# Fitting a Helical Minibinder to a Bacterial Cupin

The target, a bacterial cupin domain-containing protein, presented a site built mostly of strands, with nonpolar side chains interspersed among acidic, basic and hydrogen-bonding groups. The problem for a 66-residue helical binder was to cover the greasy surfaces while giving nearby polar groups suitable partners.

Target sequence: MKSTQVRNINSIEAQTTNRGNGNVYHVKPACTSDLLKKCTASFVELEPGNTAYGYHYHETNEEIFYIISGSGTVETINGDVPIKTGDILSFPTGKGGAHVVKNTSATENLIYLDFGTKSEIDIAHLPKVNQIMVVSESTFGVFDDSKIDK

Starting binder: MREEYLERILKRILSFLEEFADESDAARKTVEEAREKIASGDYDPEDFVKELADAARDFYYNTLLQ

Predicted complex (target, then binder):
């Protein structure tokens, strides 16, 4: 039986991703895998100069970030926007919700709550690198977006 | 056949996770655990593929794209 989980940010083991060139981030999942069907959340931590994930948008899923501590920048379709403790960031589906977060401060870690909807089927676009990512019942992969145009 | 279909999906999920195993602790650990389970042979194929697909979607949402 699945049941309520309570976790403290200071007690969660971080999972680190290092994609090189400052694309380094630490993720603390809000709950164990598969507890929730419709949404997900984690805490994300960035050292100064580091970037979380990549510039992307989802076709199906919406995201909300809450800045817990520190400061930085979010790149959007309308340009770079400074962000700070207490800010809420809301990302709709589609190109208008494209984003990437960077810790542009010199000295402090940036920590934010990363909430999103999830579904069994999703397509995400990474326009700066001409990629899409697909998850579905039968397909899990990263694909060259230019091959779709043929 | 159903068994061949499940094997195909299993391979797709593992291939996806393996692309990130050198850069992500989450991907690496998931692949290692899956390979140990496959080597043991002690699993129901339907349940295992579902469990691994759920883990791969979790990795996708929490580690690759947010």
């Amino acid at each position: 039986m699945k049941s309520t989980q309570v976790r403290n940010i200071n007690s969660i083991e971080a999972q680190t991703t290092n994609r090189g060139n400052g694309n380094v981030y630490h993720v603390k999942p809000a709950c164990t895998s598969d507890l929730l069907k419709k949404c997900t959340a984690s805490f994300v931590e960035l050292e100064p100069g580091n970037t979380a994930y990549g510039y992307h948008y989802h076709e199906t899923n919406e995201e909300i970030f809450y800045i817990i501590s520190g400061s930085g920048t979010v790149e959007t379709i309308n340009g770079d926007v400074p962000i700070k403790t207490g800010d809420i960031l809301s990302f709709p589906t589609g190109k208008g919700g494209a984003h990437v977060v960077k810790n542009t401060s010199a000295t402090e870690n940036l920590i934010y709550l990363d909430f999103g909807t999830k579904s069994e089927i999703d397509i995400a676009h990474l326009p700066k690198v001409n990629q899409i990512m697909v998850v579905s019942e039968s397909t899990f992969g990263v694909f060259d977006d230019s091959k779709i145009d043929k | 056949m159903r068994e061949e279909y499940l094997e195909r999906i299993l391979k797709r999920i593992l291939s996806f996770l393996e692309e990130f195993a050198d850069e992500s602790d989450a991907a690496r650990k998931t692949v290692e655990e899956a390979r140990e389970k496959i080597a043991s042979g002690d699993y129901d194929p339907e349940d295992f593929v579902k469990e691994l697909a759920d883990a791969a979607r979790d990795f996708y949402y929490n580690t690759l794209l947010q």

All structures and changes in binding were computed, and none was confirmed by measurement. Each candidate was compared with the baseline, the best design up to that point. Swaps always refer to the binder.

## Helix 3 and its neighbours

Carrying R12K+R57V, the binder was predicted to bind far worse than the baseline. Arg12 in helix 1 had hydrogen-bonded to the backbone of target Ser138, while Arg57 in helix 3 had rested against target Glu120, Val135 and Phe140. The candidate could not be placed reliably, so neither swap could be singled out.

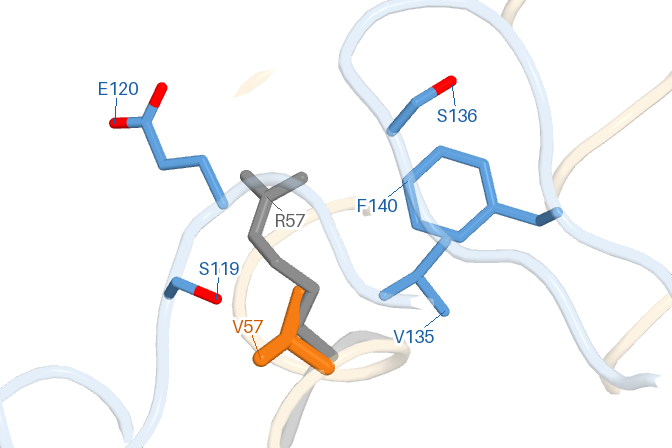
R57V, overlaid on the earlier pose near target Glu120, Val135 and Phe140, with the old side chain gray, the new one orange and target residues blue. Each close-up shows one of several predicted models, with close polar atoms joined by dashes; the text counts only contacts that most of the models share.

In the R57N+N62H variant, the predicted interaction was greatly weakened. Binder Asn62 had hydrogen-bonded to target Thr40 and, through its backbone, Tyr53. Again no dependable pose emerged. Both candidates had shortened residue 57, suggesting that its reach mattered, although each carried another swap.

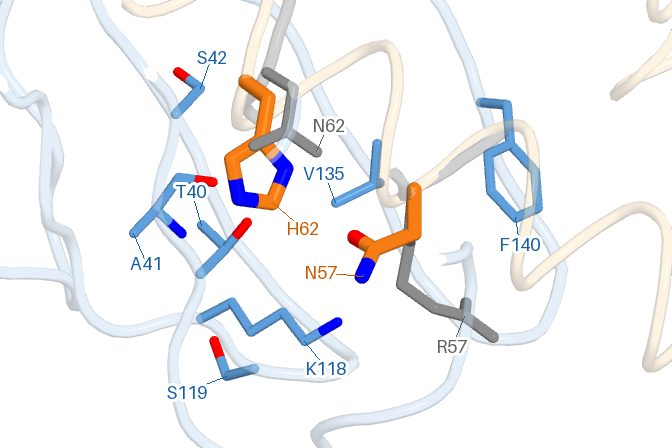
R57N+N62H, overlaid on the earlier pose near target Thr40, Val135 and Phe140.

## The C-terminal tail and the helices behind it

The Q66M variant was predicted to engage the target more strongly than the baseline did. The binder's terminal glutamine had packed against target Tyr53 and Asp114. Methionine kept that packing and added Thr40 and Phe115, perhaps because its flexible, nonpolar chain fitted more closely. Q66M became the baseline.

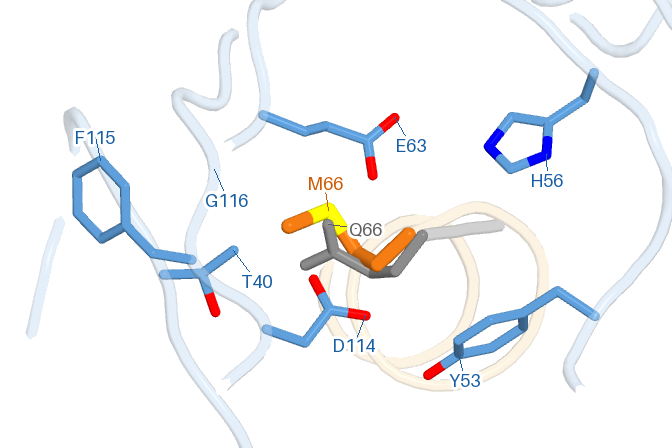
Q66M among target Thr40, Tyr53, Asp114 and Phe115.

Carrying L65I+M66K, the binder was expected to bind worse. Lys66 gained a salt bridge with target Asp114 and a hydrogen bond to Ser42, but left Thr40 and Phe115. Ile65 lost the leucine's backbone hydrogen bonds to target His56 and His58, along with its packing on His58. Either swap could have been responsible.

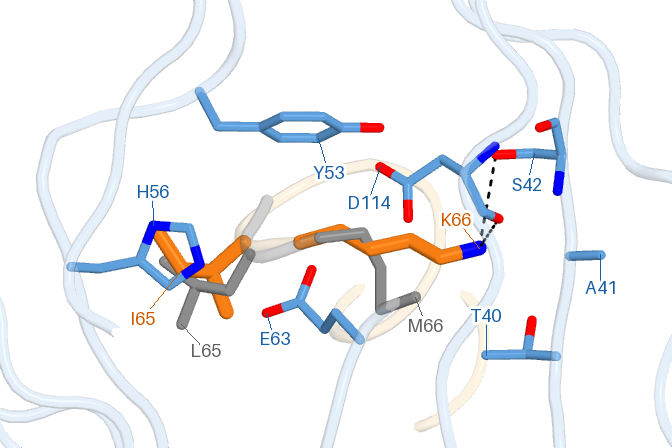
L65I+M66K near target Ser42, His56 and Asp114.

In the R12P+L64N variant, the modelled interaction was weakened. Binder Pro12 lost the hydrogen bond to target Ser138 and only grazed Phe140, while Asn64 gave up the leucine's contact with target Met133. Proline tends to disrupt helices and asparagine suits nonpolar surfaces poorly, so both plausibly contributed.

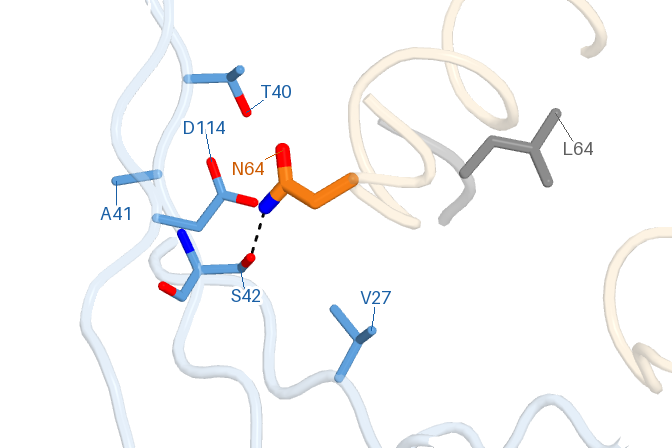
L64N, with the old binder overlaid on the new pose, near target Val27, Thr40 and Ser42.

The I13A+M66K variant engaged the target more strongly in the prediction. In helix 1, Ala13 still touched target Phe140, as isoleucine had. Lys66 again reached target Asp114 and Ser42, but now lay against Tyr25 and Val44 and made a backbone hydrogen bond to Tyr112. Lysine can satisfy such mixed surroundings with a hydrocarbon stem and a charged tip. Neither swap was isolated, but the result cast suspicion on L65I in the earlier pairing. Both swaps entered the baseline.

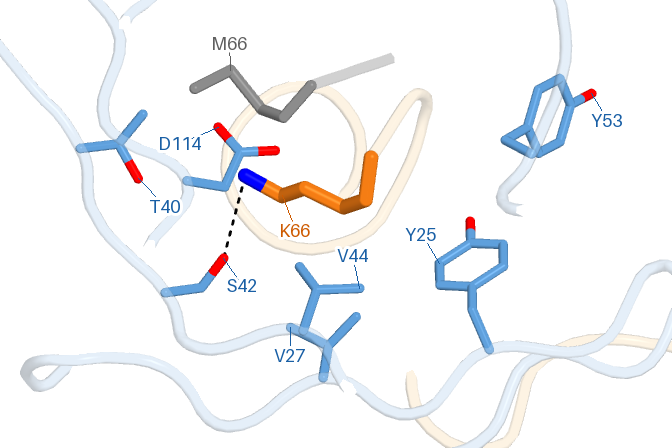
M66K among target Tyr25, Ser42, Val44 and Asp114.

## Along the helices and into the pocket

Carrying I9T+D25T, the binder was predicted to bind much like the baseline, which was retained. Thr9 in helix 1 touched target Ser138, as isoleucine had. Thr25 in helix 2 kept the backbone pairing with target Thr16 and added a hydrogen bond to Gln15, without evident benefit.

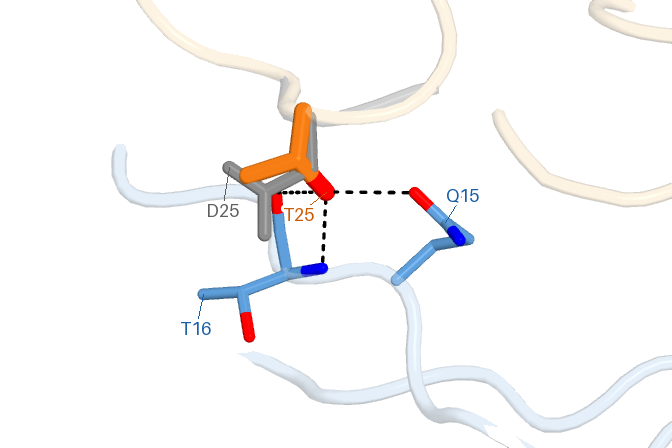
D25T beside target Gln15 and Thr16.

In the D58R+K66H variant, the computed interaction was weakened. Arg58 in helix 3 contacted target Ser33 just as aspartate had. His66 replaced the salt bridge to target Asp114 with a hydrogen bond and lost Ser42. Histidine is shorter than lysine and mostly neutral, making it the likelier, though unproven, cause.

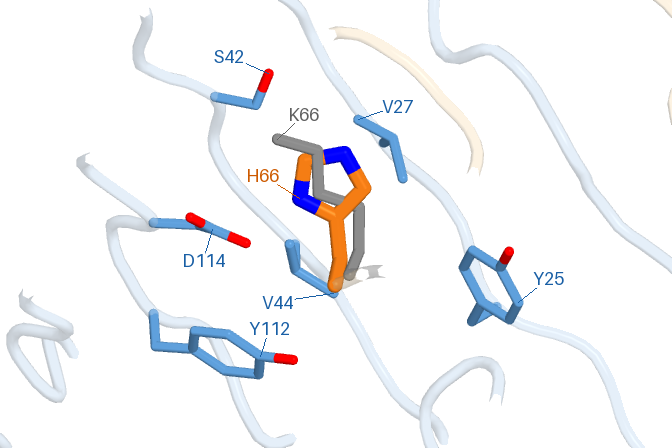
K66H near target Val27, Val44, Tyr112 and Asp114.

The R57Y+T63V variant was expected to engage the target about as strongly as the baseline did, and was not adopted. Like arginine, binder Tyr57 hydrogen-bonded to the backbone of target Glu120 and Ser136 while covering Val135 and Phe140. Val63 lost the threonine's backbone hydrogen bond to target Tyr25. A large residue with a polar tip apparently sufficed at 57, even without charge.

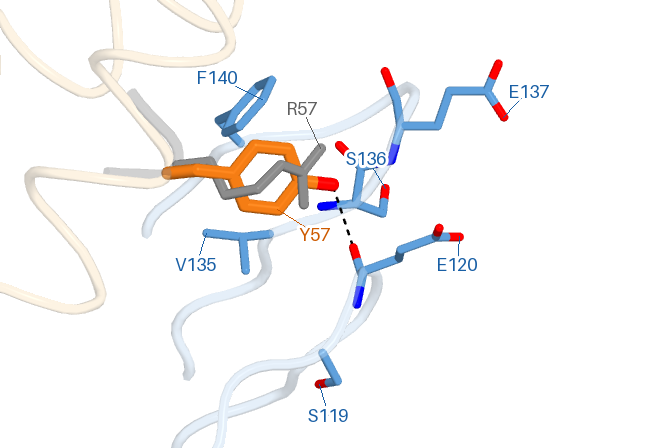
R57Y near target Glu120, Val135, Ser136 and Phe140.

Carrying K66E alone, the binder was predicted to bind far worse. The salt bridge vanished, and the glutamate sat near target Glu63 and Asp114, both also negative. Repulsion was the probable cause, consistent with neutral residues having been accommodated here.

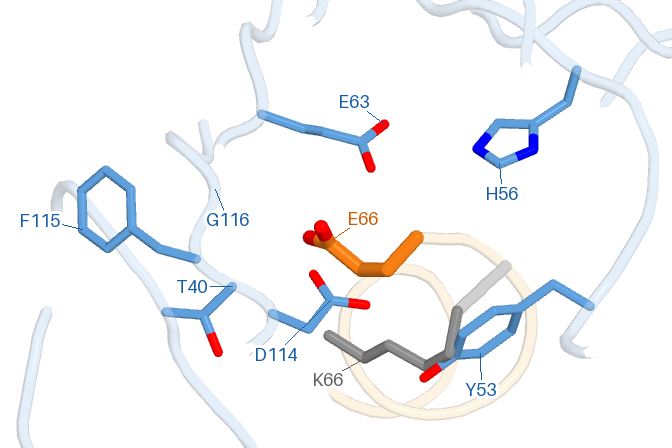
K66E near target Tyr53, Glu63 and Asp114.

In the Y61R variant, the modelled interaction was greatly weakened. Binder Tyr61, in helix 3, had hydrogen-bonded to the side chains of target Asn61 and Ser119 while leaning on Lys118. Arginine lost those bonds, though it still reached the Ser119 backbone, and brought positive charge close to Lys118. Both effects probably hurt.

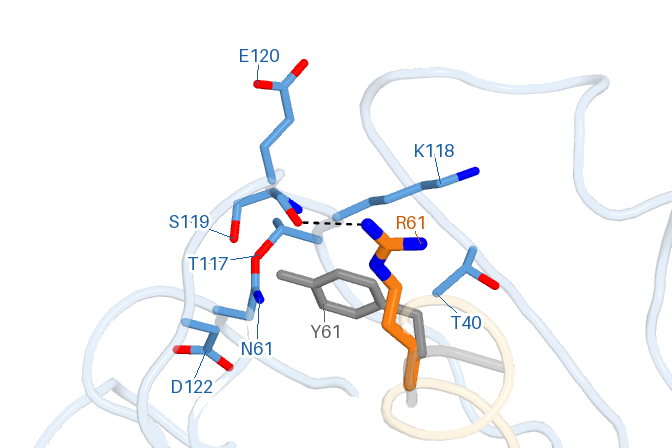
Y61R near target Asn61, Lys118 and Ser119.

The D25T variant, now on its own, was predicted to engage the target as strongly as the baseline did, and was set aside. Binder Thr25 again reached target Gln15 and paired with Thr16. That pairing used main-chain atoms, which may explain the indifference to the side chain.

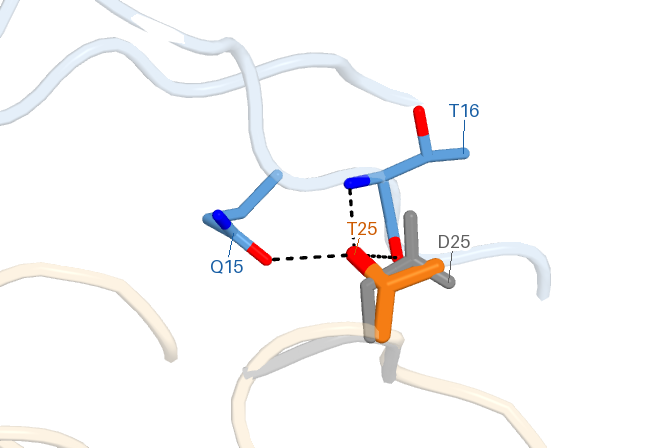
D25T with target Gln15 and Thr16.

Carrying R57Y+L65I, the binder was expected to bind far worse. Tyr57 repeated its previously tolerated contacts, pointing suspicion at Ile65, which left target Tyr53 for Ala124 and Leu126 while keeping His56 and Met133. Branching next to the backbone may have shifted the tail, though the contacts alone did not explain so large a loss.

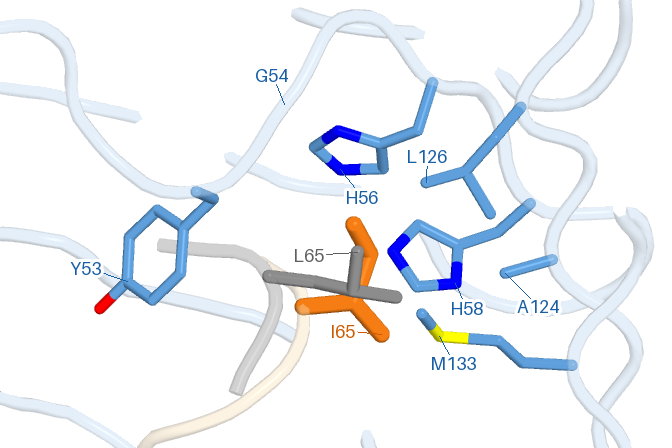
L65I among target Tyr53, His56, Ala124, Leu126 and Met133.

## Helix 1 and the target's terminal strands

In the I9V variant, the predicted interaction was preserved and the baseline stayed. Binder Val9 still packed against target Ser138, so isoleucine's extra carbon appeared dispensable.

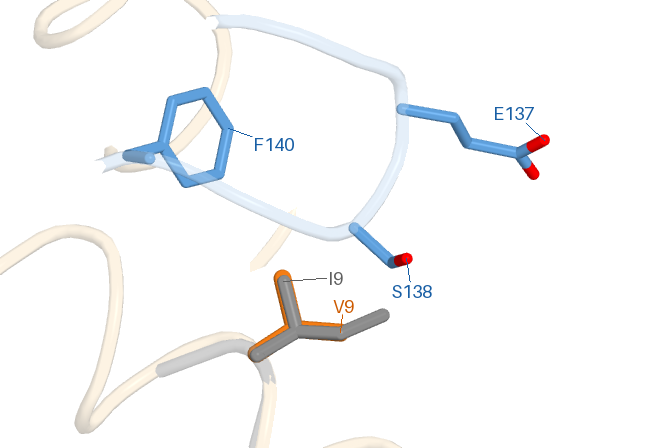
I9V near target Glu137, Ser138 and Phe140.

The F20L+Y60L variant engaged the target far less strongly in the prediction. Binder Phe20 had spanned target Tyr53, Met133 and Val142, whereas leucine made no lasting contact. In helix 3, Leu60 lost the tyrosine's hydrogen bond to target Asp122 and its packing on Met133, settling against Val135, Phe140 and Gly141. Hydrophobicity alone seemed unable to replace these rings, although their separate contributions remained unknown.

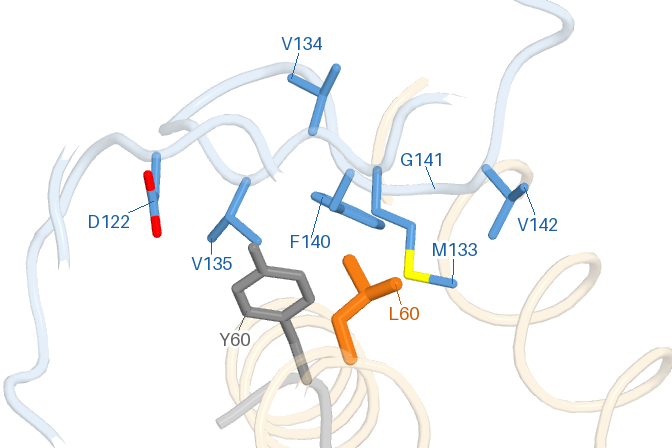
Y60L near target Asp122, Met133, Val135 and Phe140.

Carrying I9A, the binder was predicted to bind worse. Ala9 no longer held contact with target Ser138. Since threonine and valine had both maintained it, reach probably mattered more than polarity.

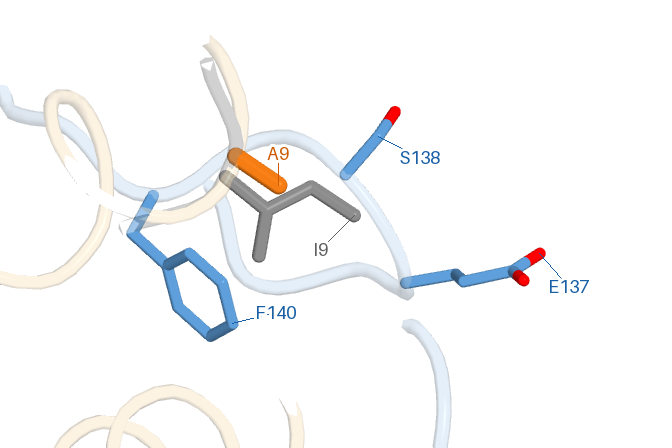
I9A near target Glu137, Ser138 and Phe140.

## What the target wants

The best design came from I13A+M66K and differed from the start by I13A+Q66K. It was predicted to bind far better than the starting binder, with a confidently modelled interface.

Final binder: MREEYLERILKRALSFLEEFADESDAARKTVEEAREKIASGDYDPEDFVKELADAARDFYYNTLLK

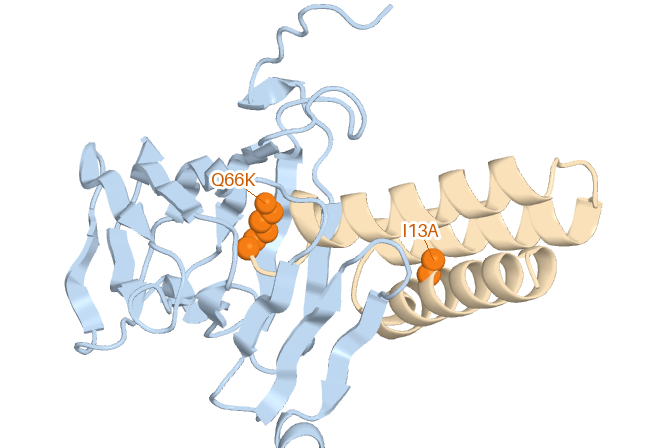
The final complex, with the target pale blue, the binder pale orange and the side chains changed from the start as orange spheres.

The predictions favored lysine at binder position 66, paired with target Asp114 and Ser42, and tyrosine at 61, bonding to target Asn61 and Ser119. The clearest things to avoid were negative charge at 66 and positive charge at 61. Binder position 9 called for a side chain larger than alanine to reach target Ser138, while 25 accepted aspartate or threonine.

Less directly, paired swaps favored leucine over isoleucine at binder position 65, a large, polar-tipped residue at 57, and keeping Arg12 and Leu64. They also supported retaining binder Phe20 and Tyr60, which joined Phe16 in covering the target's nonpolar stretch from Met133 to Val142. Alanine was enough at binder position 13, beside target Phe140.